The target is a NusA-like transcription termination signal-binding factor from Candidatus Diapherotrites.

Target sequence: MKLDQSQIQLMNGLDKIANVMPRDCFVGDNSVVFLVHEEHMKKAIGKNGATIEKISKTLNKRVELFEYTKEPEKFFEKAFYRAKIEKVEIRETKNGKIALISADNTNKRIMLQNMGRLKKIKQLAKRNYEIGEVRIR

The starting design is a 64-residue minibinder: GFIELLKLIKRMLAEGVITQTQYDDSMEYALEGVETAEDEEEAEEFADDLIETLEMIREEALNQ

The site on the target has a helical part, including N105, K108, R109, L112, Q113, M115, L118 and K119, and a strand part, including R91, I98 and E133 through R137. Every structure here is computed, and each binding outcome is inferred from those models, not measured. Swaps always refer to the binder, and each variant is compared with the baseline, the best design so far.

Problem: What does E28D+L50D+M56L, spanning helices 2 and 3, do?

Solution: It is predicted to impair binding, and the model cannot place the binder reliably. Originally, E28 pairs with target K119, while L50 and M56 touch target L112 and N105. A charge beside L112 may be costly, but no swap is tested alone.

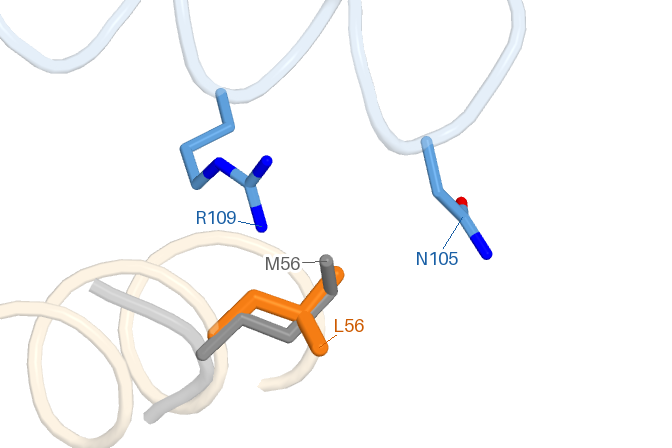
M56L near target N105 and R109, with the old side chain gray, the new one orange and target residues blue. These views use one predicted model apiece and draw its polar contacts as dashes; the text follows the consensus of the predictions, so the two can differ.

Problem: How does S26Q in helix 2 fare?

Solution: Computed binding goes down. Serine only grazes target M115, and the glutamine variant has no dependable pose, so contacts leave the loss unexplained.

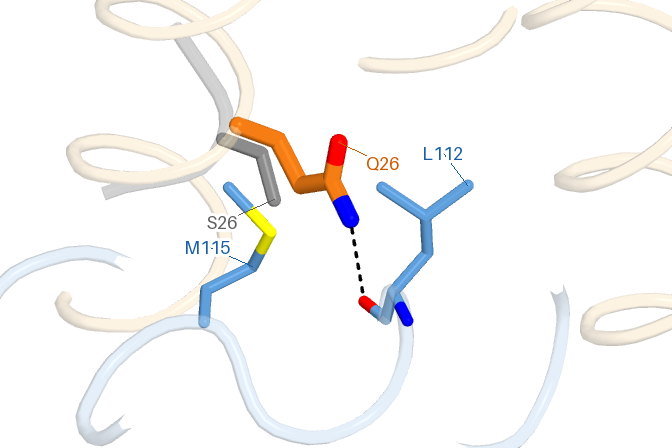
S26Q beside target L112 and M115.

Problem: What follows from G33Y in helix 2?

Solution: The variant is less likely to bind, by the model. Glycine lies just within reach of target E133 and R135. With tyrosine the placement becomes uncertain, perhaps because the ring lacks room.

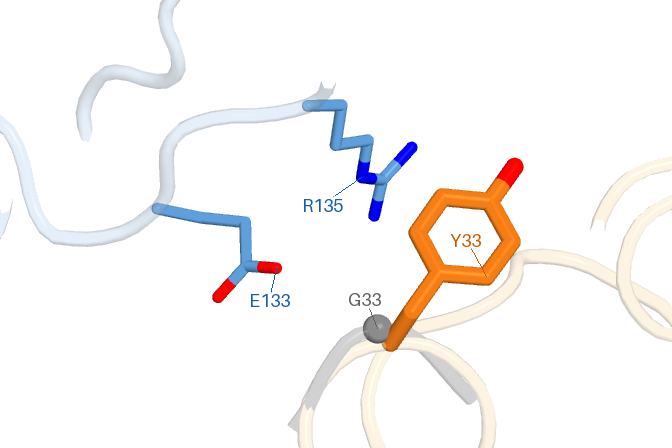
G33Y with target E133 and R135.

Problem: What about S26R+T53I+E60M, across helices 2 and 3?

Solution: Computed binding goes up, and this becomes the baseline. R26 hydrogen-bonds to the backbone of target L112 and Q113 and rests against M115. I53 keeps threonine's contacts with target K108, R109 and L112 and adds N105. M60 trades a salt bridge to target R109 for packing. Elsewhere, binder E38 gains a salt bridge to target R91, while binder E28 loses its own to K119. No single swap can take the credit.

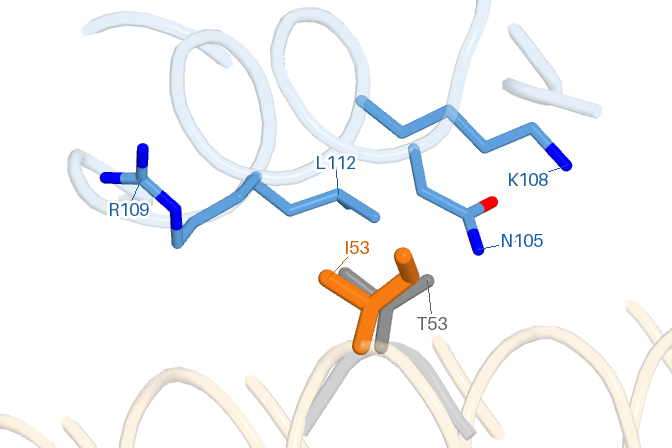
T53I among target N105, K108, R109 and L112.

Problem: Does the loop swap D39S change anything?

Solution: Predicted binding holds about level, and the baseline stays. Neither side chain makes lasting contact with the target.

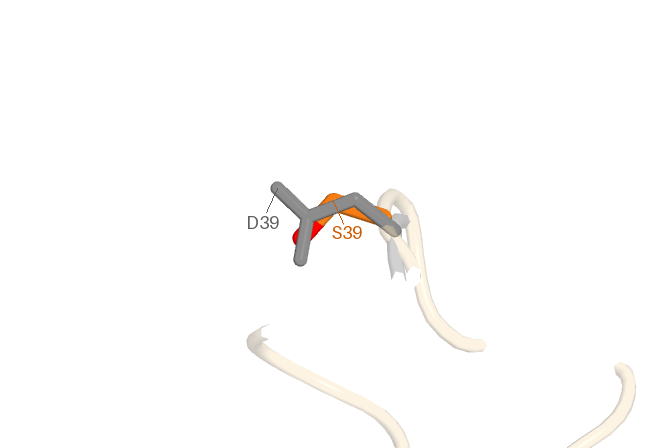
D39S, with no target residue near enough to draw.

Problem: How does E38F+E42N+D49F, in that loop and helix 3, compare?

Solution: It is far less likely to bind, by the model, and finds no reliable pose. In the baseline, E38 pairs with target R91, E42 pairs with target R91 and R135, and D49 grazes target K108. Stripping acids from opposite these basic residues plausibly explains the drop.

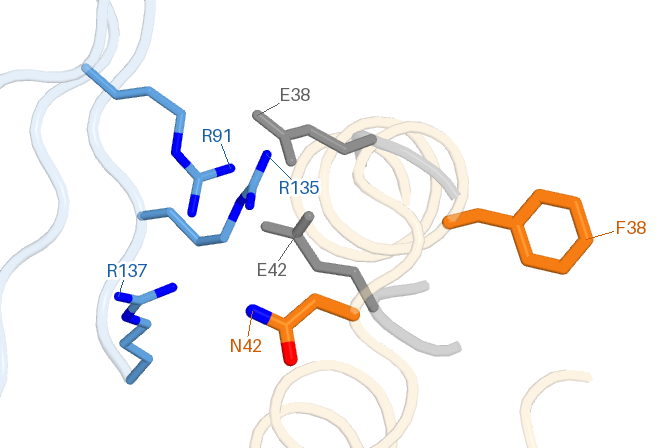
E42N and E38F laid onto the earlier design's pose, with target R91, R135 and R137.

Problem: What happens with R26Y in helix 2?

Solution: The swap is predicted to improve binding and is carried forward. Tyrosine keeps the hydrogen bond to the target's L112 backbone and the packing against M115, but loses the bond to Q113. Its rigid ring may hold these contacts with less loss of freedom than arginine.

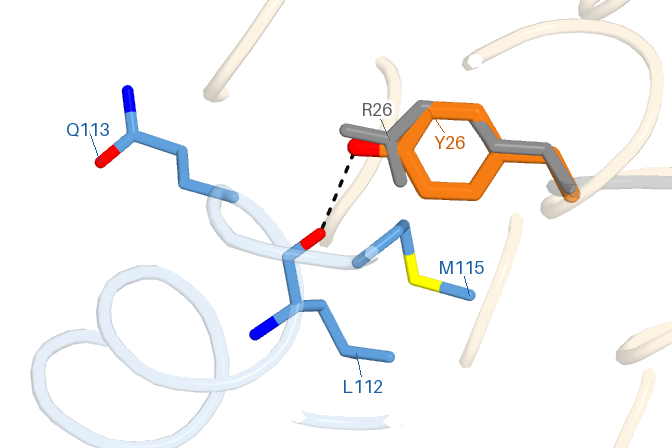
R26Y beside target L112, Q113 and M115.

Problem: What is the effect of the loop swap A37D?

Solution: Computed binding goes down. Alanine only brushes target R135, whereas aspartate forms a salt bridge with it. However, binder T36 loses its hydrogen bonds to that arginine, and binder E38 its bridge to target R91. The new pair seems to cost more than it brings.

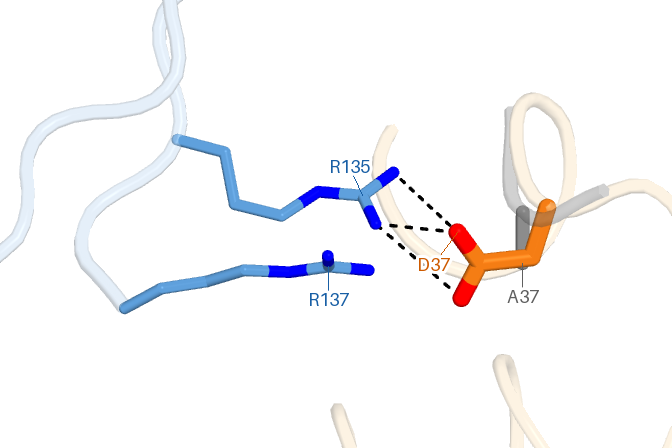
A37D near target R135 and R137.

Problem: How does G33A in helix 2 turn out?

Solution: Predicted binding is essentially unchanged, so glycine stays. Alanine, like glycine, grazes target R135, which gains contacts with binder Y29 while losing bonds to binder T36 and E42. These shifts may cancel.

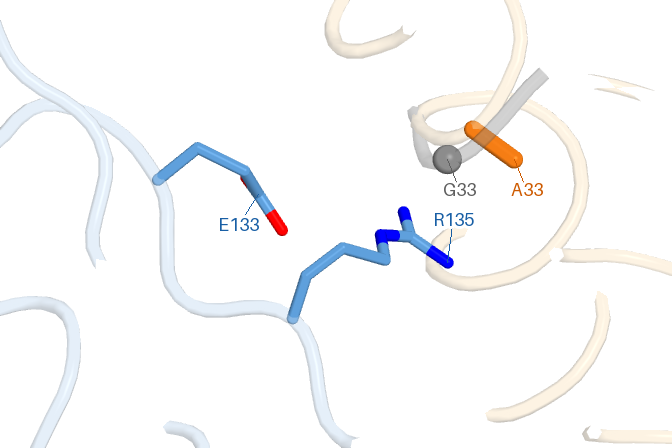
G33A with target E133 and R135.

Problem: What does I53Y in helix 3 do?

Solution: It is predicted to impair binding severely, leaving no trustworthy pose. Isoleucine nestles among target N105, K108, R109 and L112, in a space that also accepts threonine but is probably too tight for tyrosine.

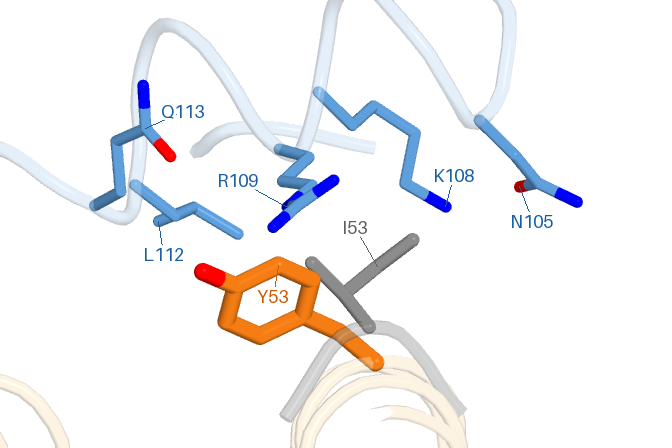
I53Y among target N105, K108, R109, L112 and Q113.

Problem: And Y26V in helix 2?

Solution: Computed binding goes down sharply, and the binder's placement is uncertain. Valine's short side chain cannot supply tyrosine's hydrogen bond to the target's L112 backbone, and it may reach M115 poorly.

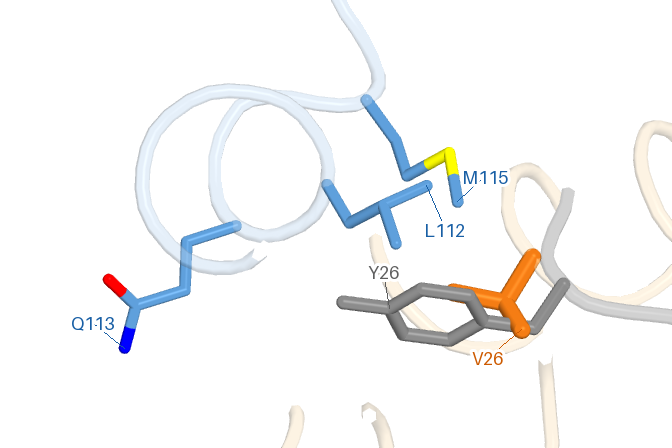
Y26V beside target L112, Q113 and M115.

Problem: How does T36K, at the end of helix 2, fare?

Solution: By the model, the variant is less likely to bind. Both residues lie against target E133, but lysine loses threonine's hydrogen bonds to target R135. A positive charge may also sit badly beside that arginine.

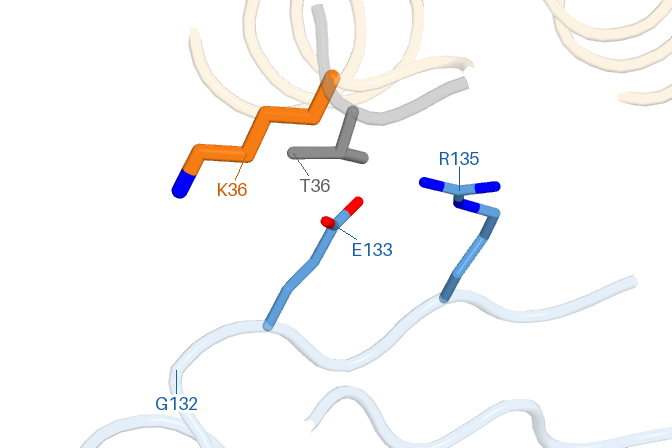
T36K near target G132, E133 and R135.

Problem: What comes of Y26N+E32T+M56A, in helices 2 and 3?

Solution: Together they are predicted to impair binding greatly. N26 still touches target M115 but loses the bond to L112. T32 gives up glutamate's salt bridge with target K122. A56 merely skims target R109, where methionine lay against both N105 and R109. Any of these losses could contribute.

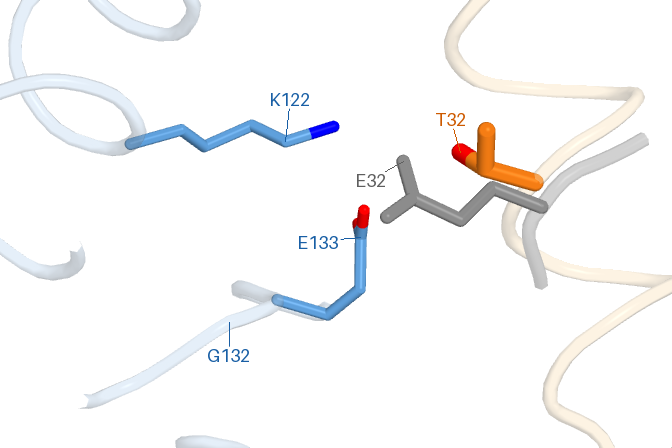
E32T with target K122, G132 and E133.

Problem: What does the charge reversal E32R in helix 2 do?

Solution: Computed binding goes up, giving a new baseline. Glutamate pairs with target K122 but sits near the like charge of target E133. Arginine pairs with E133 instead, probably turning repulsion into attraction. Binder D49 also gains a salt bridge to target K108.

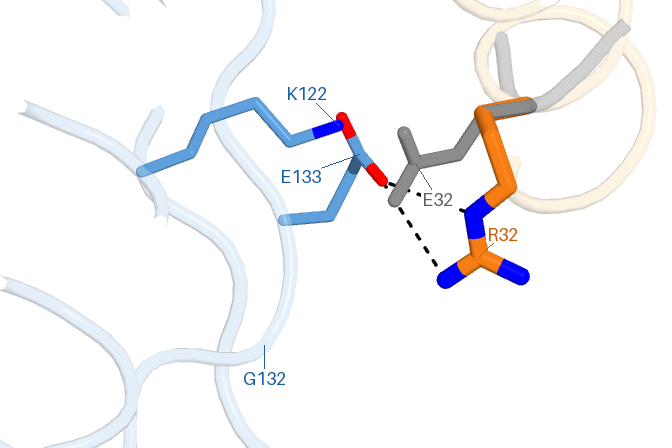
E32R with target K122, G132 and E133.

Problem: How does D25F in helix 2 compare?

Solution: The model makes it far less likely to bind. Phenylalanine keeps aspartate's packing against target M115 and K119 and adds L118, but forfeits the salt bridge to K119. Binder Y26 and Y29 both lose target M115, and Y29 also loses L118, suggesting that the new ring displaces its neighbours.

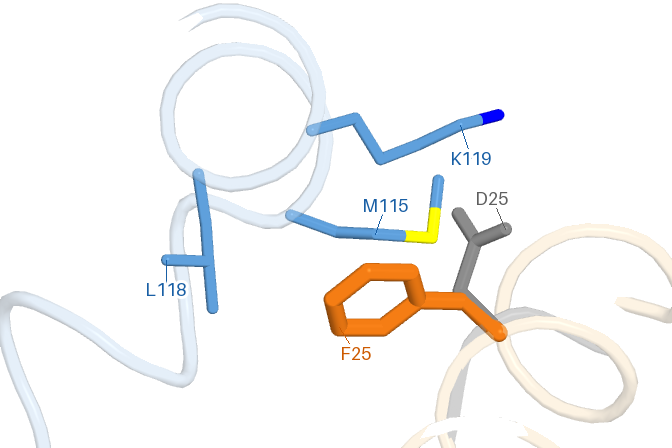
D25F beside target M115, L118 and K119.

Problem: What about T36I+E38D+M56I, running from helix 2 into helix 3?

Solution: This set is predicted to impair binding. I36 touches target I98 and E133 but lacks the hydrogen bonds to R135. D38 keeps the salt bridge to target R91 without the packing, and I56 only grazes target N105 and R109. Binder D49 also loses its bridge. The individual costs cannot be separated.

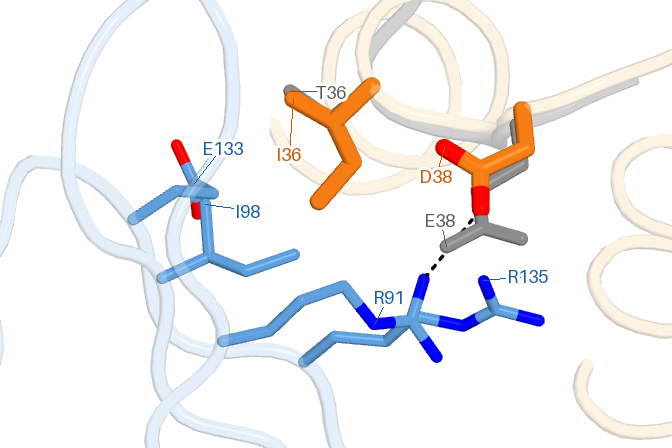
T36I and E38D with target R91, I98, E133 and R135.

Problem: What follows from T36Q in helix 2?

Solution: Computed binding goes down. Glutamine gains a hydrogen bond to target E133 but loses those to R135, and binder D49 parts from target K108. Every replacement tried for T36 loses the R135 bonds, which suggests that they matter.

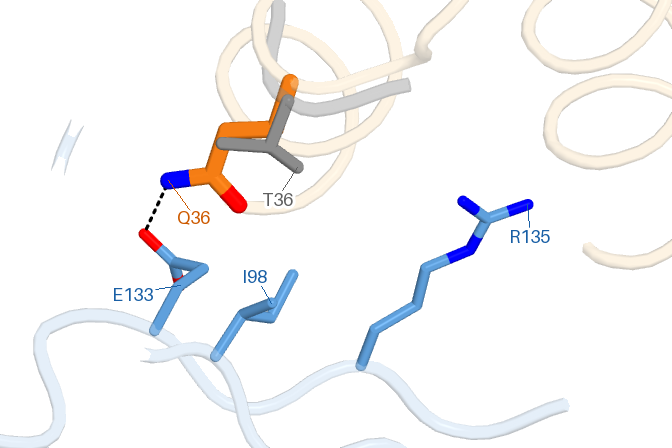
T36Q near target I98, E133 and R135.

Problem: What is the effect of the loop swap T19N?

Solution: The variant is about as likely to bind, by the model, and is not kept. Neither residue steadily touches the target.

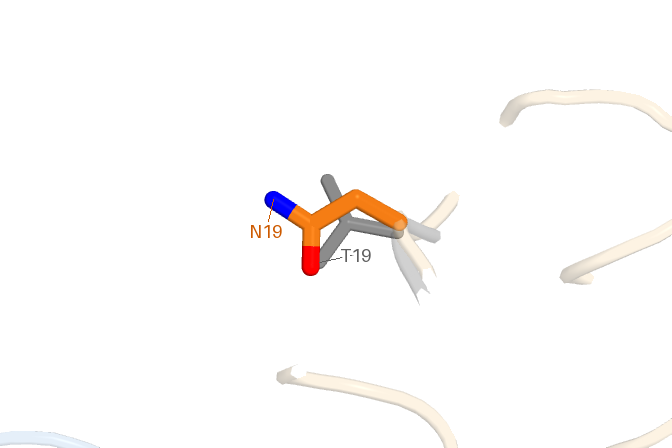
T19N, with no target residue close enough to show.

The best design carries S26Y+E32R+T53I+E60M and is far more likely to bind than the start, by the model.

Final sequence: GFIELLKLIKRMLAEGVITQTQYDDYMEYALRGVETAEDEEEAEEFADDLIEILEMIREMALNQ

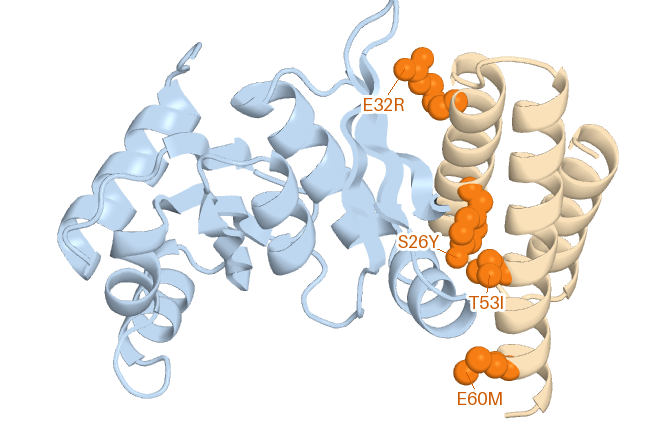
The final complex, with the target pale blue, the binder pale orange and side chains that differ from the start as orange spheres.

Against the target's helical part, the predictions favor snug packing supported by polar bonds. Binder Y26 and Y29 lie against target M115 and hydrogen-bond to the target backbone at L112 and I136, respectively. Binder I53, M56, I57 and M60 gather nonpolar side chains around target R109.

They also favor matched charges: binder D25 opposite target K119, binder E38 and E42 by target R91 and R135, binder D49 opposite target K108, and binder R32 opposite target E133. At binder position 36, threonine does best among the residues tried, probably through its hydrogen bonds to target R135.

On the binder, the predictions argue against aromatic rings at 25, 33 and 53, valine or glutamine at 26, and removing the acids at 38, 42 and 49 together. Swaps at loop positions 19 and 39 make little computed difference, while a new contact that disrupts established ones, as with A37D, is predicted to be a poor trade.